Side-chain substitutions in a nanobody against toxin HigB-1

A binder at this site has to accommodate opposite charges and nonpolar surface at close quarters. The target, the plasmid maintenance system killer protein HigB-1 of Neisseria zoodegmatis, presents a lysine-rich loop beside a helix, with acidic and basic strand residues nearby. All structures and binding effects described here are computed, and however plausible, none has been measured.

Target sequence: MIKSFKHKGLAIFFETGNKAGIQANHAEKLKLQLSALNRATSPRDVNAPGWQLHQLSGNLKDHWSIKVNGNWRITFRFNGNDVEVVDYQDYH

Starting nanobody: QVQLQESGGGLVQAGGSLRLSCAASGRTSSIKAMGWFRQAPGKEREFVATIILSGGDTYYTDSVKGRFTISRDNAKNTVYLQMNSLKPDDTAVYYCAALTVAYVGELDEDDLAYWGQGTQVTVSS

Folding the sequences together gives this model.
């Protein structure tokens, strides 16, 4: 389950559906990806086609990234079966 | 509807300690995070600390890191702020606040759903 967010607008979107704090044209994909993260128990549970799941390196080696659209990505960490510190960033 | 009740404020000498408590009551199942703000005389209210109730993740403003610890007791619907090594600059009214999303970071007053009444902390030199 998702236990925490590092992105305020994404947290509000996840809890309420309010799109004000996200890119509105990402809403349908974010809904799908957040639903998958909330059900996930390991990184492989979010290894869908086109999501480009990969593990981050260095100080973030426990963190993973999936692609939303364009240069935008979701990053997150697993703690056991839970997903934590979900973030949403433009990787320009 | 949620009510937040602060307690534990008072007068303390510089270098001393206090523990603030905030008990939540009412429809508390919607609360995902709780935190503390403070307002010094003549200043804007500022963020102090936050805790995620389910996972226990915390975030602190820089001026209190290493001196203040936020913790929770979910069975009592209560959060605590342990304040050590208090300084005169920590003098303020401390407000408990609650958030309906599990956001780890500096809280904005506009994103908060519920506020307590505040408790005075005075640190004498």
């Amino acid at each position: 389950m998702i236990k925490s967010f590092k992105h305020k607008g994404l947290a509000i979107f996840f809890e309420t559906g309010n799109k004000a704090g996200i890119q509105a044209n990402h809403a349908e994909k974010l809904k799908l990806q957040l639903s998958a993260l909330n059900r996930a128990t390991s990184p492989r549970d979010v290894n869908a086609p086109g999501w480009q799941l990969h593990q981050l390196s260095g100080n973030l080696k426990d963190h993973w990234s999936i692609k939303v659209n364009g240069n935008w990505r979701i990053t997150f960490r697993f703690n056991g079966n839970d997903v934590e510190v979900v973030d949403y960033q433009d990787y320009h | 509807q949620v009510q937040l009740q602060e307690s534990g404020g008072g007068l303390v000498q510089a270098g001393g300690s206090l523990r603030l408590s905030c008990a939540a009551s009412g429809r508390t199942s919607s609360i995902k995070a709780m935190g503390w703000f403070r307002q010094a005389p003549g200043k804007e209210r500022e963020f102090v600390a936050t805790i995620i109730l389910s996972g226990g993740d915390t975030y602190y403003t820089d001026s209190v890191k290493g001196r203040f610890t936020i913790s929770r007791d979910n069975a009592k619907n209560t959060v605590y702020l342990q304040m050590n090594s208090l300084k005169p600059d920590d003098t303020a009214v401390y407000y408990c606040a609650a958030l309906t999303v599990a956001y780890v970071g500096e809280l904005d007053e506009d994103d908060l759903a519920y506020w307590g009444q505040g408790t005075q902390v005075t640190v004498s030199s």

Numbering is sequential along each chain and follows no antibody scheme. In the starting model, binder A102 and V104 in CDR3 form backbone hydrogen bonds with target F5. Binder V101 rests on the target helix, Y103 lies along target K6, H7 and K8, and D111 forms a salt bridge with that K8. From CDR2, I52 and D57 meet target S4. Each round alters the parent sequence, meaning the best design so far.

Round 1 substitutes D to L at position 57 and D to E at position 108, and predicted affinity increases. Binder D57 hydrogen-bonds to target S4 but sits near the like charge of target E84, whereas leucine only grazes target S4, R77 and V85. Either acid at 108 makes marginal contact with target K8. Relief of repulsion is a plausible cause, although the substitutions are not separated. Both enter the parent sequence.

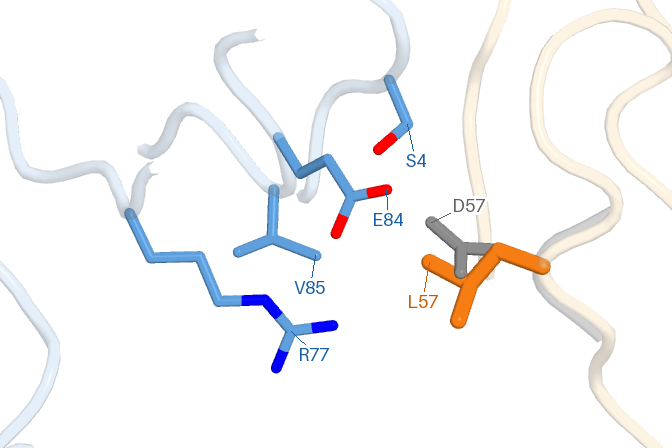
D to L at position 57 beside target S4, R77, E84 and V85, with the old side chain gray, the new one orange and target residues blue. In every panel, a dashed line is a polar contact in that particular model; the text counts only contacts that most of the models share.

After round 2, Y to I at position 103 with D to S at position 111, predicted affinity is much lower. Isoleucine keeps contact with target K8 but loses K6 and H7, and serine replaces the salt bridge to K8 with a hydrogen bond. New packing of binder A102 on target S4 apparently does not compensate.

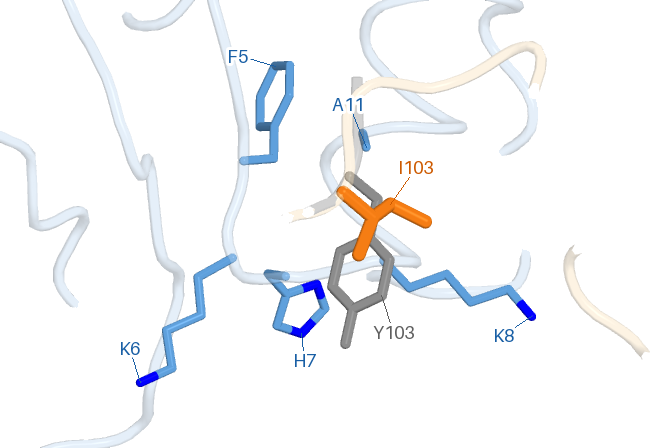
Y to I at position 103, with target F5, K6, H7, K8 and A11.

Round 3 evaluates L to I at position 57 and V to E at position 104, giving a far looser predicted binder than the parent. Isoleucine retains only a faint touch on target S4. Glutamate preserves the backbone bond to target F5 and adds packing on S4 and K6, but forms no salt bridge, so its charge may be poorly compensated.

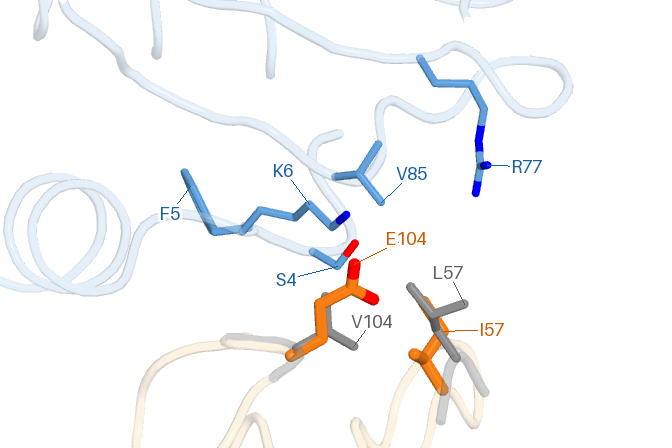
V to E at position 104 and L to I at position 57, with target S4, F5, K6, R77 and V85.

The round 4 variant, K to Y at position 32 in CDR1 with Y to W at position 103, is expected to bind far behind the parent. Originally, binder K32 skims target E15 and Y103 covers target K6 to K8. The variant yields no reliable bound structure, so contacts cannot explain the loss.

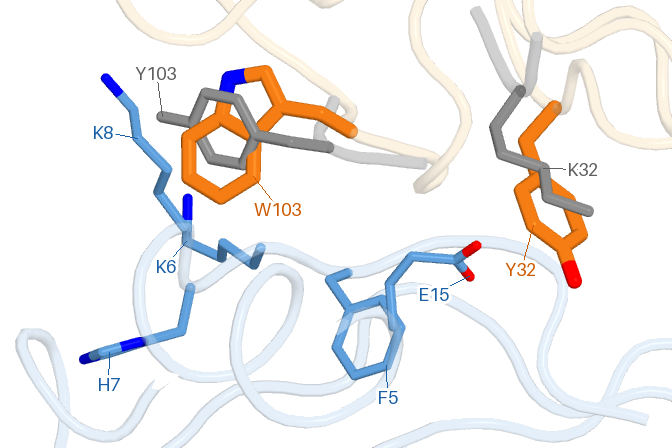
Y to W at position 103 and K to Y at position 32, with target F5, K6, H7, K8 and E15.

Round 5 sets Y to F at position 103 and D to N at position 111 against the parent, and modelled binding is greatly inferior. Phenylalanine covers the same target residues as tyrosine. Asparagine still packs on target K8 and hydrogen-bonds to it, but cannot form the salt bridge. The lost charge is a likely cause, though the missing tyrosine hydroxyl may also matter.

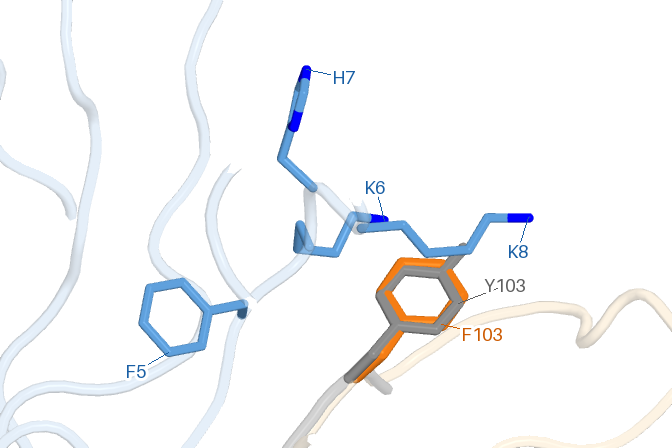
Y to F at position 103, with target F5, K6, H7 and K8.

Round 6 tests V to M at position 104 alone, and predicted binding is judged much worse. The backbone bond to target F5 persists, methionine reaches target V85, and binder L57 now packs on target E84. These added contacts do not explain the decline, but a long, flexible side chain may suit this backbone-paired position less than a β-branched one.

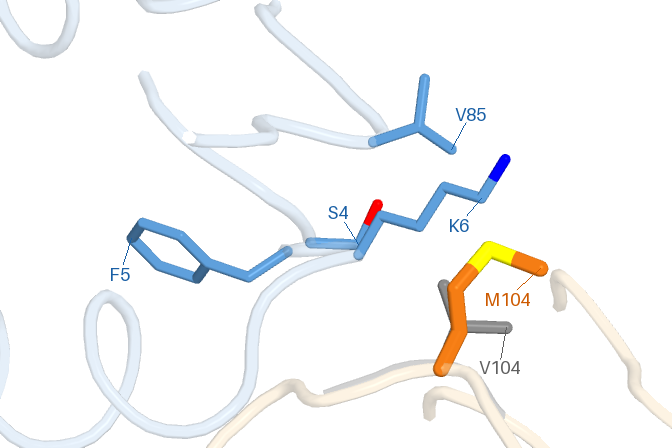
V to M at position 104, with target S4, F5, K6 and V85.

In round 7, with S to D at position 54 and L to D at position 57, predicted affinity is roughly maintained. Binder D54 exchanges serine's hydrogen bond to target K3 for a salt bridge. Binder D57 bonds to target S4 and pairs with R77, but again lies near E84. The attractions may be offset by repulsion and the cost of shedding water. The parent is retained.

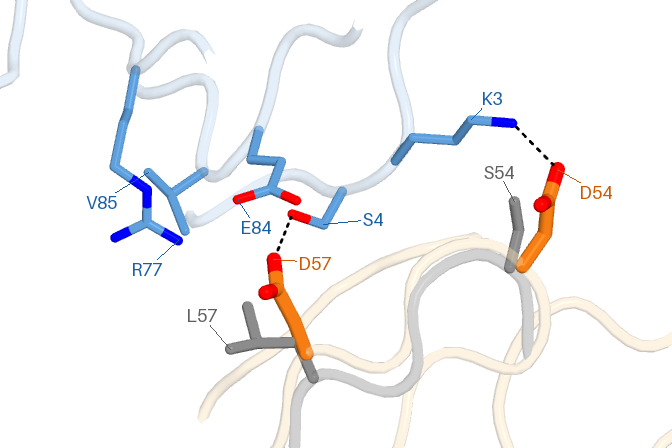
L to D at position 57 and S to D at position 54, with target K3, S4, R77, E84 and V85.

After L to W at position 57 in round 8, computed affinity is far lower. Where leucine makes only light contact, tryptophan packs on target E84 and V85 and hydrogen-bonds to E84. The contacts alone do not account for this result, though the large ring may crowd the edge of the site.

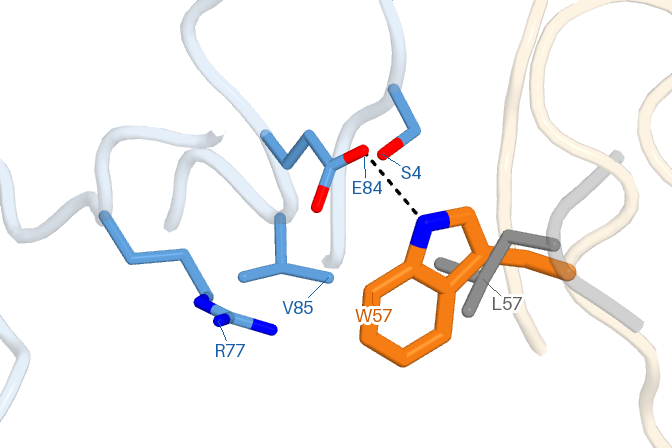
L to W at position 57, with target S4, R77, E84 and V85.

Round 9 examines L to V at position 57 with V to E at position 104, and the result is a much weaker predicted binder. Valine has no lasting contact with the target. Glutamate keeps the backbone bond to target F5 and hydrogen-bonds to S4, again without a charged partner. Its presence here and in round 3 casts suspicion on it, but position 57 changes both times.

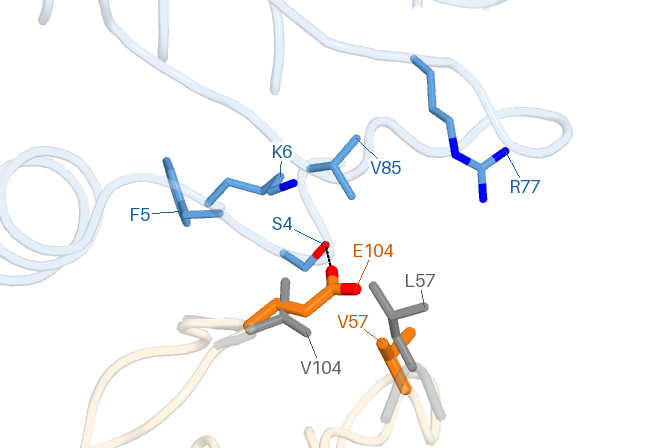
V to E at position 104 and L to V at position 57, with target S4, F5, K6, R77 and V85.

Round 10 combines S to A at position 54 with E to W at position 108, and should come out far behind the parent in affinity. The hydrogen bond to target K3 disappears, and neither new residue holds a contact. Binder D111 also loses target K8, which instead meets binder L107, E109 and L112. This suggests a CDR3 rearrangement that the new salt bridge from E109 does not repay.

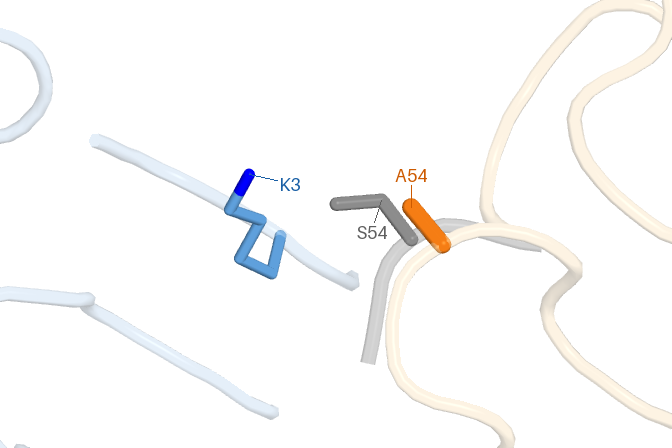
S to A at position 54, with target K3.

Round 11 compares A to R at position 102 and Y to F at position 103 with the parent, and predicted binding is inferior. Arginine keeps the backbone bond to target F5, packs on K3, bonds to the backbone of I2 and forms a salt bridge with E15. Phenylalanine retains tyrosine's contacts. The cost could lie in confining arginine or removing the hydroxyl, but the contacts do not show it.

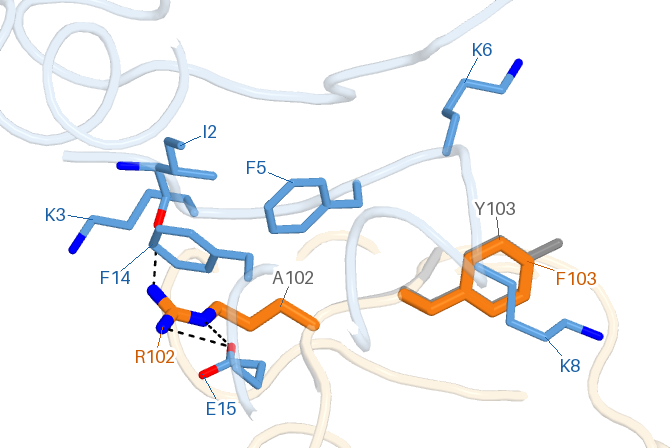
Y to F at position 103 and A to R at position 102, with target I2, K3, F5, K6, K8, F14 and E15.

Round 12 introduces T to S at position 100 and D to Y at position 111, and modelled binding is judged far worse. Serine, like threonine, just brushes target E15. Tyrosine leaves target K8 and packs on I12 instead. As in rounds 2 and 5, the decline accompanies removal of the aspartate, which suggests that its charge matters.

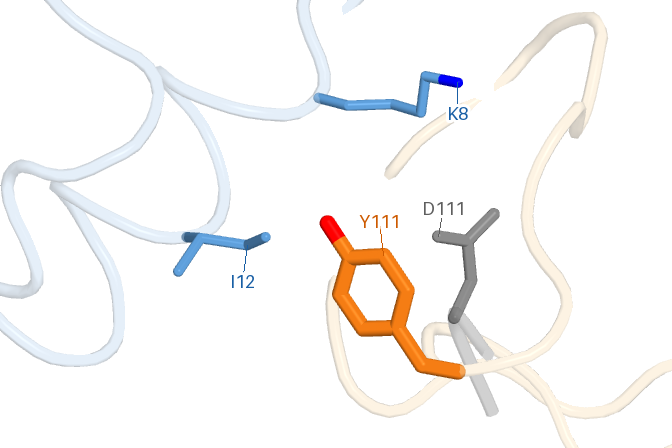
D to Y at position 111, with target K8 and I12.

In round 13, with A to V at position 102 and V to A at position 104, predicted affinity decreases sharply. Both parent residues bond to the backbone of target F5, and the variant cannot be placed on the target with confidence. That pairing may be sensitive to side-chain size, but the cause is unresolved.

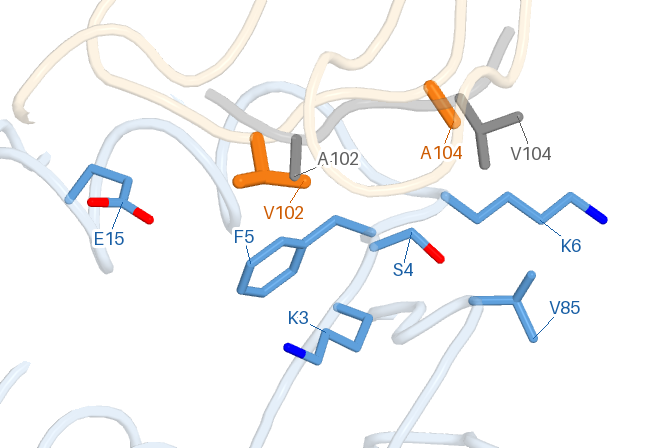
A to V at position 102 and V to A at position 104, with target K3, S4, F5, K6, E15 and V85.

After V to F at position 101 in round 14, predicted affinity is higher. Valine packs on target A11, I12 and E15, while phenylalanine packs on K8, A11 and I12. The ring probably covers more nonpolar helix surface, including the hydrocarbon stem of K8. This isolated substitution joins the parent sequence.

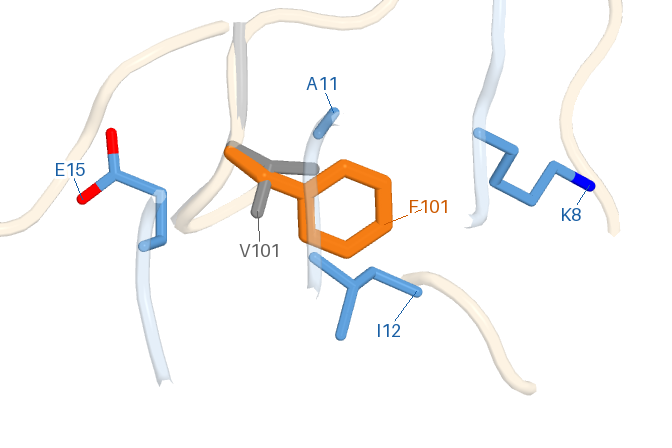
V to F at position 101, with target K8, A11, I12 and E15.

Round 15 evaluates I to S at position 52 with Y to F at position 103, producing a much looser predicted binder. Serine gives up isoleucine's packing on target S4, and binder S54 loses its hydrogen bond to target K3. Phenylalanine again keeps tyrosine's contacts. Weakened CDR2 support may be responsible, although every variant with F103 has fallen behind.

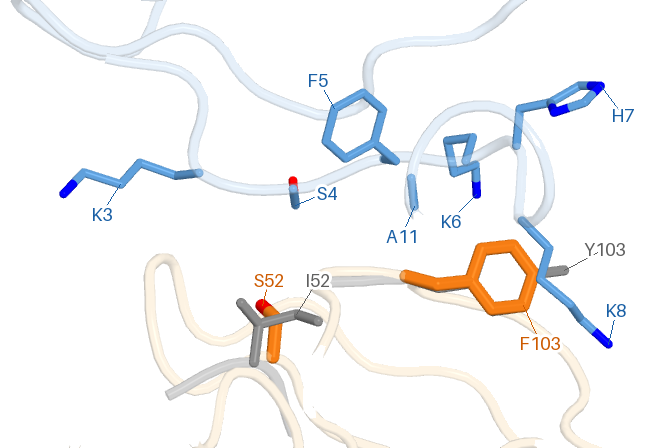
Y to F at position 103 and I to S at position 52, with target K3, S4, F5, K6, H7, K8 and A11.

Round 16, S to G at position 54 with V to I at position 104, is expected to bind ahead of the parent. Glycine trades the hydrogen bond to target K3 for a glancing contact. Isoleucine keeps the backbone bond to target F5 and adds packing on K6, plausibly by extending valine while remaining nonpolar and β-branched. Neither substitution can be credited alone, and both are carried forward.

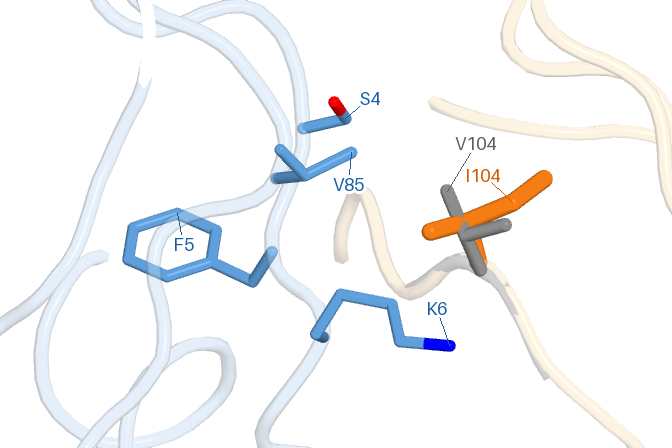
V to I at position 104, with target S4, F5, K6 and V85.

Round 17 sets G to L at position 54 and T to L at position 100 against the parent, and predicted binding is about the same. Binder L54 packs on target M1 and K3, while L100, like threonine, only skims target E15. Extra packing at this margin seems to bring little, and the parent is kept.

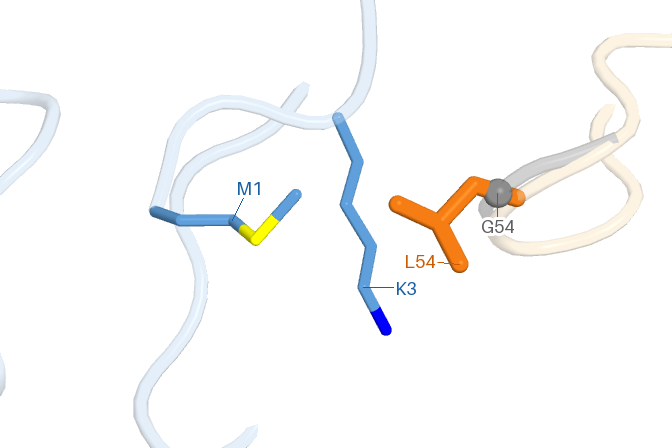
G to L at position 54, with target M1 and K3.

The best design is the round 16 variant, which carries L57, E108, F101, G54 and I104 and is predicted to bind far better than the start. Its interface is modelled with confidence, and there binder F101 also reaches target E15.

Final nanobody: QVQLQESGGGLVQAGGSLRLSCAASGRTSSIKAMGWFRQAPGKEREFVATIILGGGLTYYTDSVKGRFTISRDNAKNTVYLQMNSLKPDDTAVYYCAALTFAYIGELEEDDLAYWGQGTQVTVSS

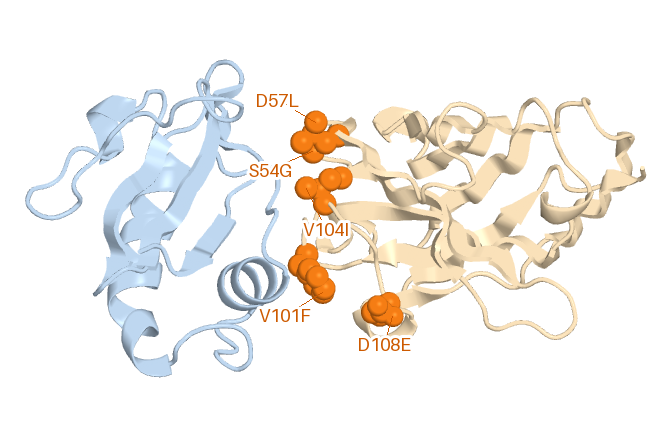
The final complex, with the target pale blue, the binder pale orange and side chains that differ from the start as orange spheres.

The predictions favor a binder that pairs its backbone with target F5 through a small alanine at 102 and a β-branched nonpolar residue at 104. They favor an aromatic ring at 101 against the target helix, tyrosine at 103 along target K6 to K8, aspartate at 111 for the salt bridge to K8, and isoleucine at 52 against target S4. Support for keeping the residues at 52, 102, 103 and 111 comes only from paired substitutions. Position 54 tolerates varied side chains, and leucine serves at 57 near target E84. The predictions argue against tryptophan at 57, methionine at 104, probably glutamate at 104, and changes that displace or neutralize D111. Added contacts alone do not reliably improve modelled binding at this site.